# Exploring antibody replacements against a DUF6894 protein

The target is a DUF6894 domain-containing protein from Methylobacterium.

Target sequence: MPRYFFDTNDGLDFRDHIGCEFRDQAALRRGALKAITGLLAAGSEKCDSYSVVLQVRDEQDETIFVIRSVCQIDIQDKF

Starting antibody Fv, numbered sequentially along each chain: VH: QVQLKQSGPGLVQPSQSLSITCTVSGFTRPAYDIHWVRQSPGKGLEWLGVITWTDTTNYNTPFTSRLSINKDNSKSQVFFKMNSLQSNDTAIYYCARMPNGPTDNGDYWGQGTLVTVSA VL: DILLTQSPVILSVSPGERVSFSCRASQSVKKDFHWYQQRTNGSPRLLIKYASLSIDGIPSRFSGSGSGTDFTLSINSVESEDIADYYCQQPGSPRLTFGAGTKLELK

The predicted pose of the binder on its target:
Amino acid sequence: MPRYFFDTNDGLDFRDHIGCEFRDQAALRRGALKAITGLLAAGSEKCDSYSVVLQVRDEQDETIFVIRSVCQIDIQDKF
Amino acid sequence: QVQLKQSGPGLVQPSQSLSITCTVSGFTRPAYDIHWVRQSPGKGLEWLGVITWTDTTNYNTPFTSRLSINKDNSKSQVFFKMNSLQSNDTAIYYCARMPNGPTDNGDYWGQGTLVTVSA
Amino acid sequence: DILLTQSPVILSVSPGERVSFSCRASQSVKKDFHWYQQRTNGSPRLLIKYASLSIDGIPSRFSGSGSGTDFTLSINSVESEDIADYYCQQPGSPRLTFGAGTKLELK
């Protein structure tokens, strides 16, 4: 199966040297969405505004696609 | 202050299992991988496997049948389990966080767990 | 697997001398390549990341060079605290590998 690498940036670079195998493009898309959603949730536990970019790279170092995400928590005055 | 703290027994009987817990503290970023490396006394470093921030595991080929790495993100703990230990598995076992990209400020290693498999 | 071959096995030098450690990869790792130091009874510690990039807190006498398959770690003036084992590492897939190490000792 082809191997893909999930590089992220949330203000700090993370280069994925390990990668993961995916059997098709649908599995790759689901894996990438699951990864960035988990990262967004974890990063947002301690910050009211958190953004992260996930870049999917193949074995030839070519970018396949990029996911950009933002979570913003707006606290109301009484909370 | 980033710390990796290891816990687990140091003396193991032949054919028994080894369990080590690596507790991670002080990280400010949510994405990190935890590697496991061992070193026999007087010998070099041997990579055993990794659990990634996406909870994916990758094991070194000789260990795929007897190694299990798991993670509890809510407790910031990584669990290393290796089955069927023999005398040649006697080594110091480390958990480690290694650099992930050119801007990464360095590495962090657990204190090591000396594991002795009695003859 | 990417085999990392370190040479020599032992380097014996006097304080103040320049030394070089060699590591060769069995296939190109580009610049995905690190150097570690391990003192007696210590955990490994990173000296040089990505072939040539410096690490905060590591003395400037340490430097790294190379890309592809041939890599060099240099100490431009050896001090007694540099007595240790030195390992090269590549972090890539399918599995991370280390060299067998080079021991640095004083004459």

Every structure and binding effect described here is predicted by computation, not measured in a laboratory.

## Heavy N58S and heavy N100Q

Heavy N58 in CDR-H2 grazes target I18. Heavy N100 in CDR-H3 rests against target F14 and pairs backbones with target R15.

Predicted binding after both replacements is better than that of the starting design, so this variant becomes the running best. S58 still grazes I18, while Q100 keeps its predecessor's contacts and adds a hydrogen bond to the R15 backbone. The longer amide may reach better, though neither replacement is tested alone.

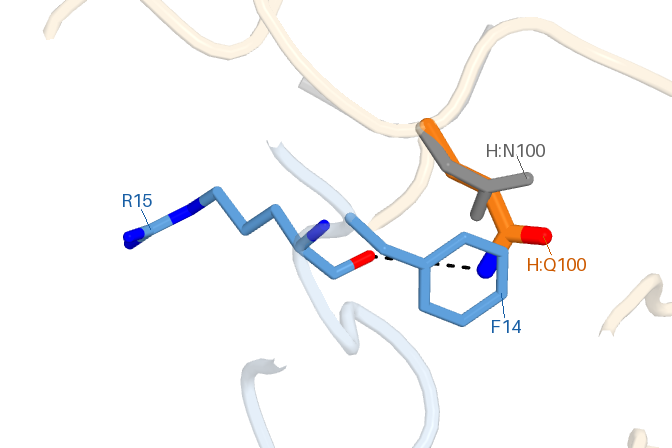
Heavy N100Q beside target F14 and R15, with the old side chain gray, the new one orange and target residues blue. Here and below, any dashes link polar atoms that lie close in one sampled model; only those that persist from model to model count as bonds in the text.

## Light F33L and light P94S

Neither light F33 in CDR-L1 nor light P94 in CDR-L3 touches the target consistently.

The pair leaves the antibody a weaker predicted binder and is dropped. The new residues make no lasting contact either, but light S93 loses its contact with target F5 and backbone hydrogen bonds with target H17 and I18. Altered loop support is a possible cause.

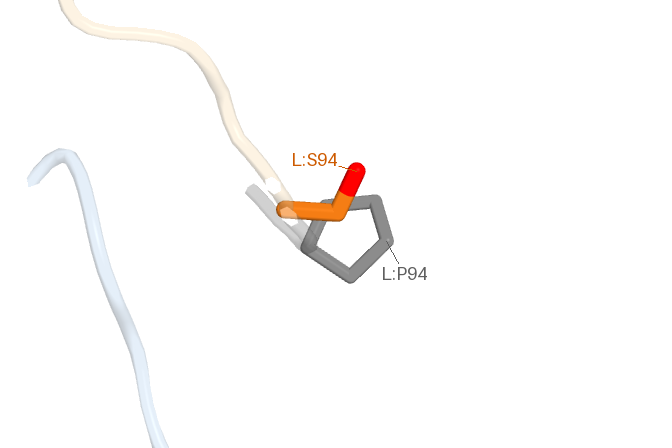
Light P94S, with no target residue close enough to draw.

## Heavy A31E

Heavy A31 in CDR-H1 brushes target F14 and L39.

The A31E change hurts predicted binding, so alanine stays. Glutamate packs more fully against both residues but brings its negative charge near target D10. Repulsion probably outweighs the packing, even though heavy R29 gains a salt bridge to D10.

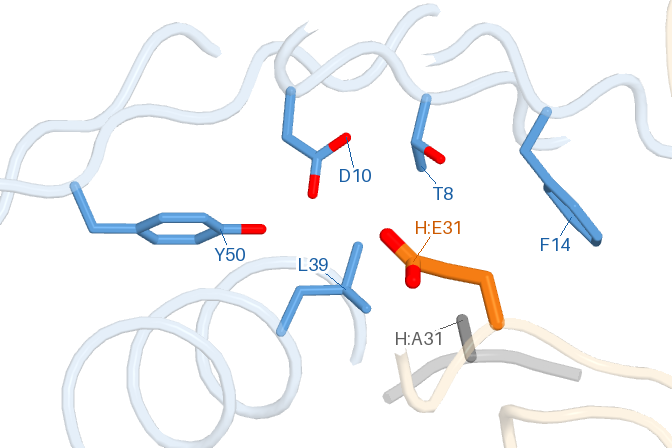
Heavy A31E among target T8, D10, F14, L39 and Y50.

## Heavy P30T and heavy T54S

Heavy P30 in CDR-H1 lies against target helix residues L39 and A42, and heavy T54 in CDR-H2 skims target A35.

Under these replacements, predicted affinity goes down, and neither is kept. T30 retains only A42, and S54 loses touch with the target. Thinner nonpolar coverage of the helix may explain the decline.

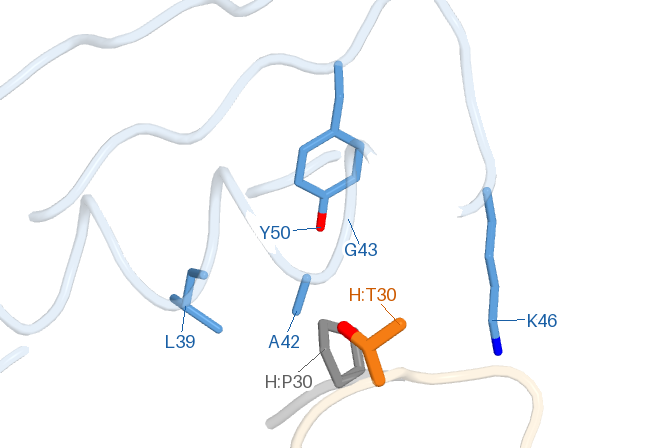
Heavy P30T near target L39, A42, G43, K46 and Y50.

## Heavy D33M

Heavy D33 in CDR-H1 makes glancing contact with target F14 and I18.

Modelled binding after D33M is worse than that of the running best, which stands. Methionine settles against I18, while heavy T52 loses its own packing there. The long side chain may simply displace a useful neighbor.

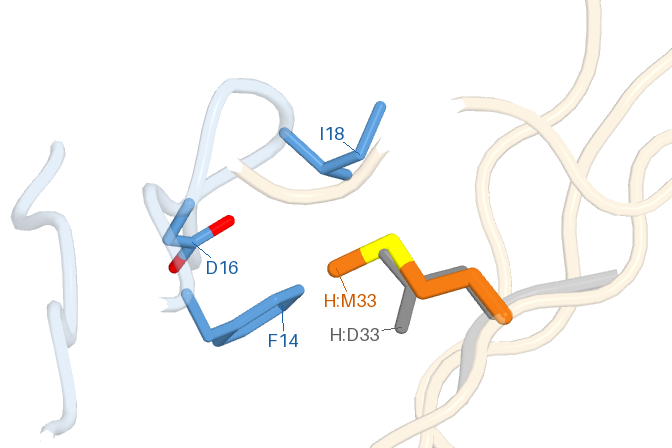
Heavy D33M with target F14, D16 and I18.

## Heavy V50L and light Y50L

Heavy V50 in CDR-H2 contacts target I18. Light Y50 in CDR-L2 both packs against and hydrogen-bonds to target H17.

These replacements leave the antibody a far weaker binder in the prediction, and both are discarded. Heavy L50 still meets I18, but light L50 has no stable target contact. Losing the aromatic ring beside H17 is a plausible cause, although the bulkier heavy residue could contribute.

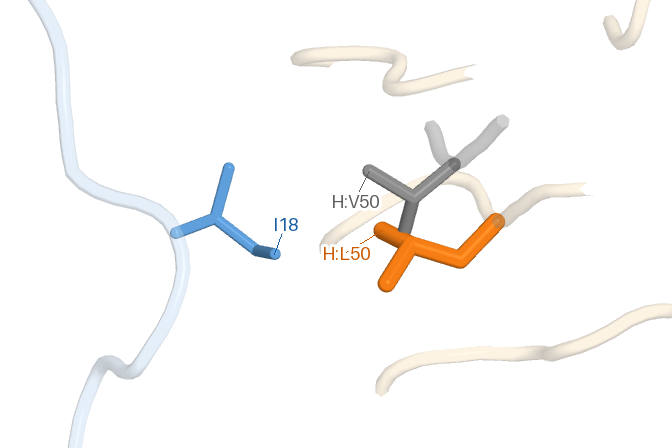
Heavy V50L next to target I18.

## Heavy P102E and light D32E

Heavy P102 in CDR-H3 only brushes target D13. Light D32 in CDR-L1 forms a salt bridge with target R15 and leans on target H17.

The double change helps predicted binding, giving a new running best. E32 keeps those contacts and adds a hydrogen bond to H17, though light Y50 and S93 each lose one there. The backbones of heavy E102 and T103 now hydrogen-bond to D13, and T103 packs against target L12. Removing proline frees a backbone NH, which may help the loop engage D13, but the two replacements share the credit.

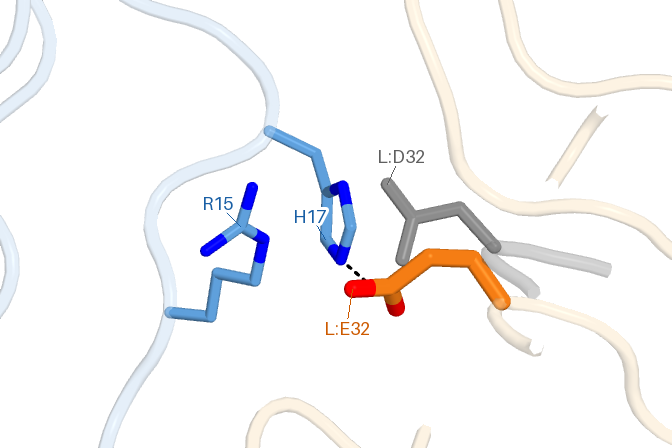
Light D32E with target R15 and H17.

## Light L96F

Light L96 in CDR-L3 has no persistent target contact.

Under L96F, computed affinity holds steady, so leucine remains. Phenylalanine reaches target H17, but extra packing on this already contacted residue appears to add little.

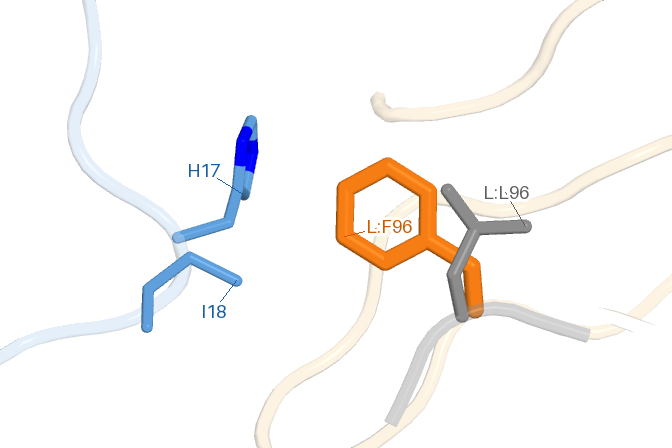
Light L96F near target H17 and I18.

## Heavy Y32P and light P91I

Heavy Y32 in CDR-H1 grazes target F14, while light P91 in CDR-L3 sits against target H17.

Predicted binding of this variant is on par with that of the running best, which is retained. I91 preserves the H17 contact, but P32 makes none. Heavy R29 and A31 lose contacts, and heavy D33 approaches the like-charged target D16. Meanwhile, heavy T56 reaches target C20 and light Y50 regains its H17 hydrogen bond, so gains and losses may cancel.

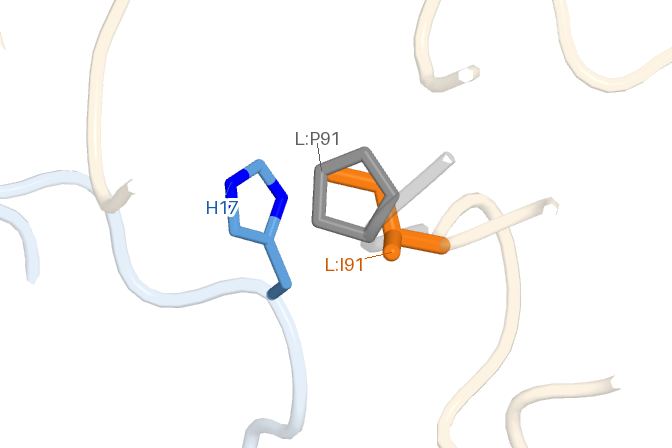
Light P91I against target H17.

## Heavy D33N

Heavy D33 still only skims target F14 and I18.

D33N leaves the antibody a stronger predicted binder and joins the running best. Asparagine packs against F14. It probably suits this spot by shedding a negative charge near nonpolar residues and target D16, without the length that methionine brought.

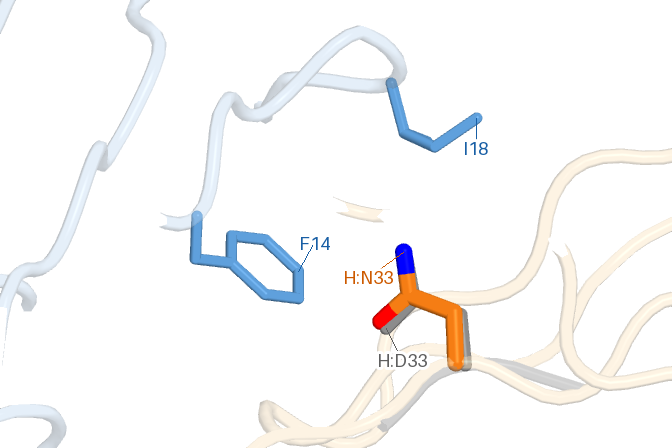
Heavy D33N beside target F14 and I18.

## Heavy Q100E and heavy N105D

In CDR-H3, heavy Q100 touches target F14 and pairs backbones with target R15, while heavy N105 makes no regular contact.

The combined change is neutral for predicted binding and is not adopted. E100 keeps both contacts without forming a salt bridge to R15, and D105 stays off the target. The added charges seem to find no partner.

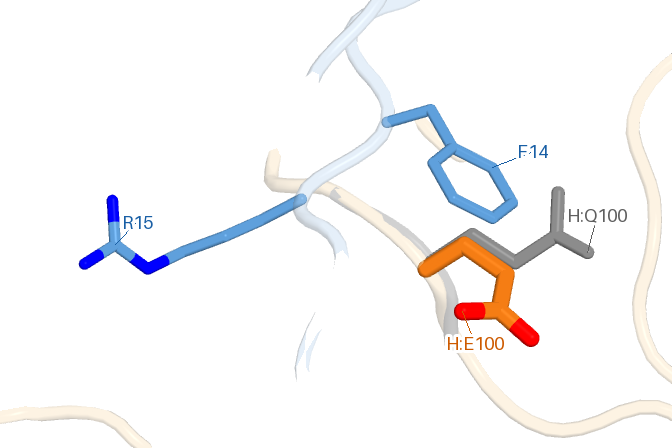
Heavy Q100E with target F14 and R15.

## Heavy Q100E and light L96F

This variant again replaces heavy Q100, at target F14 and R15, now together with the noncontacting light L96.

Under this pairing, expected affinity holds steady, and the running best is unchanged. E100 preserves the same contacts, F96 meets target H17 and I18, and heavy T103 loses packing on target D13. Position 100 may depend more on shape and backbone pairing than on charge.

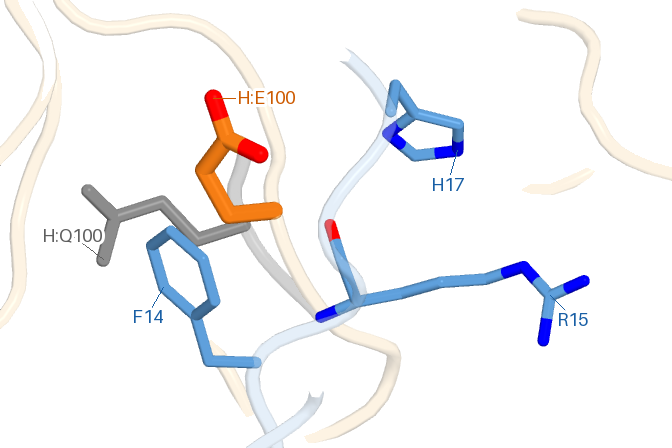
Heavy Q100E near target F14, R15 and H17.

## Heavy N105D and light P94S

Heavy N105 and light P94 both lack sustained contact with the target.

Computed binding after these replacements matches that of the running best, so neither is carried forward. D105 remains unengaged, and S94 just brushes target H17. This tolerance hints that light F33L drove the earlier decline with P94S, although the backgrounds differ.

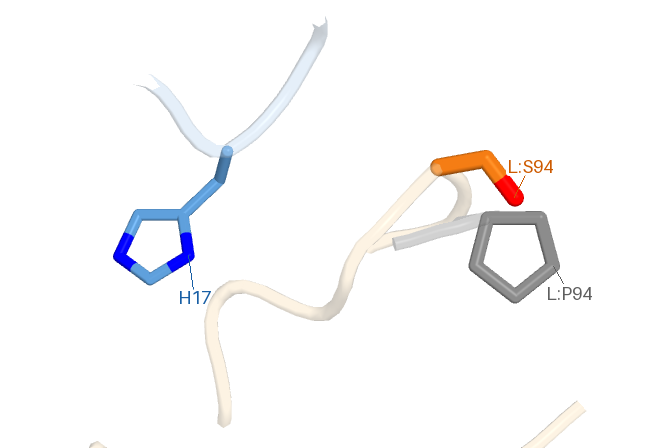
Light P94S near target H17.

## Heavy T52S and light E32D

Heavy T52 in CDR-H2 packs against target I18. Light E32 forms a salt bridge with target R15, and both touches and hydrogen-bonds to target H17.

The pair leaves the antibody an equally good predicted binder, and the running best stays. S52 only grazes I18, while D32 loses the hydrogen bond but keeps its salt bridge and packing. The negative charge may therefore matter more than the side chain's length.

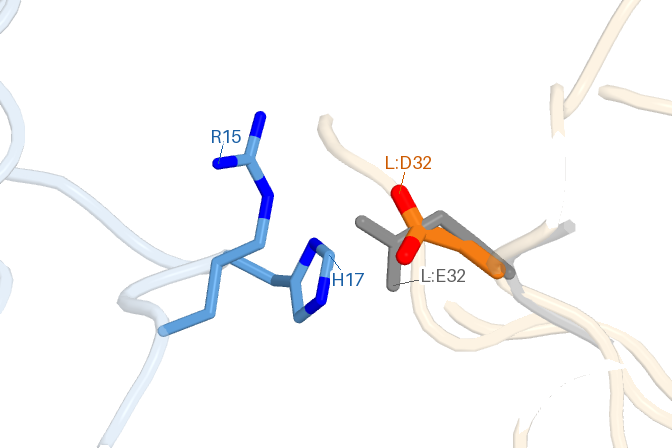
Light E32D beside target R15 and H17.

## Heavy G101A and heavy E102L

In CDR-H3, heavy G101 lightly touches target D13, and the backbone of heavy E102 hydrogen-bonds to it.

This change hurts predicted binding severely and is set aside. A101 presses against D13, L102 loses contact, and heavy T103 gives up packing and hydrogen bonds to D13. Light Y50 and S93 regain hydrogen bonds, apparently without compensating. The loop may need glycine's small size or flexibility, though leucine could also be responsible.

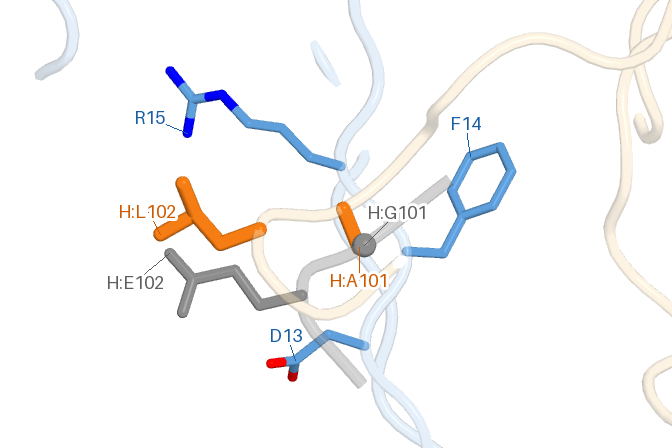
Heavy G101A and E102L with target D13, F14 and R15.

## Heavy G101R and light E32Q

Heavy G101 skims target D13, while light E32 engages target R15 and H17.

Under these replacements, predicted affinity goes down sharply, and they are not kept. The complex cannot be modelled reliably, so the new contacts are unknown. Arginine might crowd the loop, and glutamine cannot form the R15 salt bridge, but either explanation is tentative.

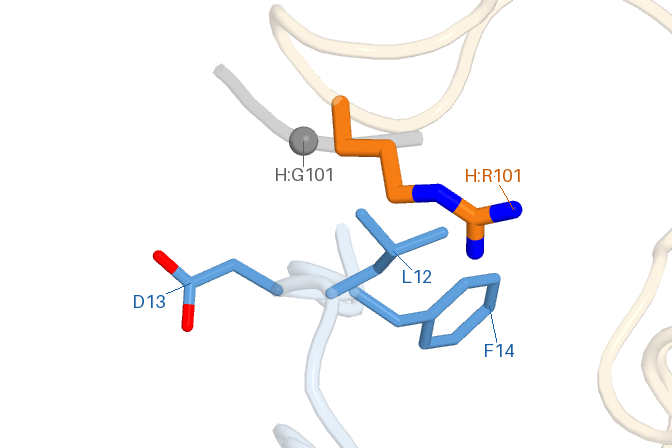
Heavy G101R near target L12, D13 and F14.

## The final design

The best design overall carries heavy D33N, N58S, N100Q and P102E, plus light D32E. Its predicted binding is far better than at the start, and its interface is modelled with confidence.

Final sequence: VH: QVQLKQSGPGLVQPSQSLSITCTVSGFTRPAYNIHWVRQSPGKGLEWLGVITWTDTTSYNTPFTSRLSINKDNSKSQVFFKMNSLQSNDTAIYYCARMPQGETDNGDYWGQGTLVTVSA VL: DILLTQSPVILSVSPGERVSFSCRASQSVKKEFHWYQQRTNGSPRLLIKYASLSIDGIPSRFSGSGSGTDFTLSINSVESEDIADYYCQQPGSPRLTFGAGTKLELK

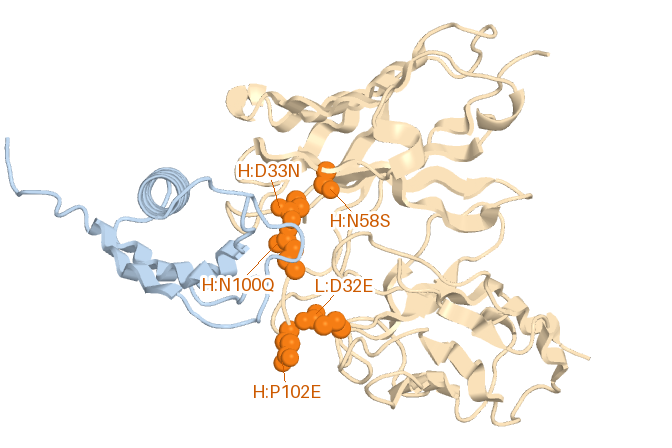
The final complex, with the target pale blue, the antibody pale orange and side chains that differ from the start as orange spheres.

## What this target wants from a binder

The predictions favor close engagement of the target loop from D10 to I18. Heavy R29 supplies a positive charge for D10, and an acid at light 32, either glutamate or aspartate, meets R15. Heavy Q100 pairs backbones with R15, while heavy E102 and T103 hydrogen-bond to D13, relying largely on their backbones.

Target F14 is surrounded by heavy A31, N33, W53 and Q100, and the compact, neutral amide at 33 is the one improvement isolated by a single replacement. Nonpolar surfaces on heavy P30 and W53 cover the helix around target L39. Heavy V50 and T52 meet target I18, and light P91 meets target H17.

The predictions argue against an acid at heavy 31 and a long methionine at heavy 33. They also favor keeping heavy P30, heavy G101, light Y50 and the charge at light 32, although those warnings come from paired replacements. Extra bulk at light 96 and extra negative charge at heavy 100 or 105 bring no predicted gain.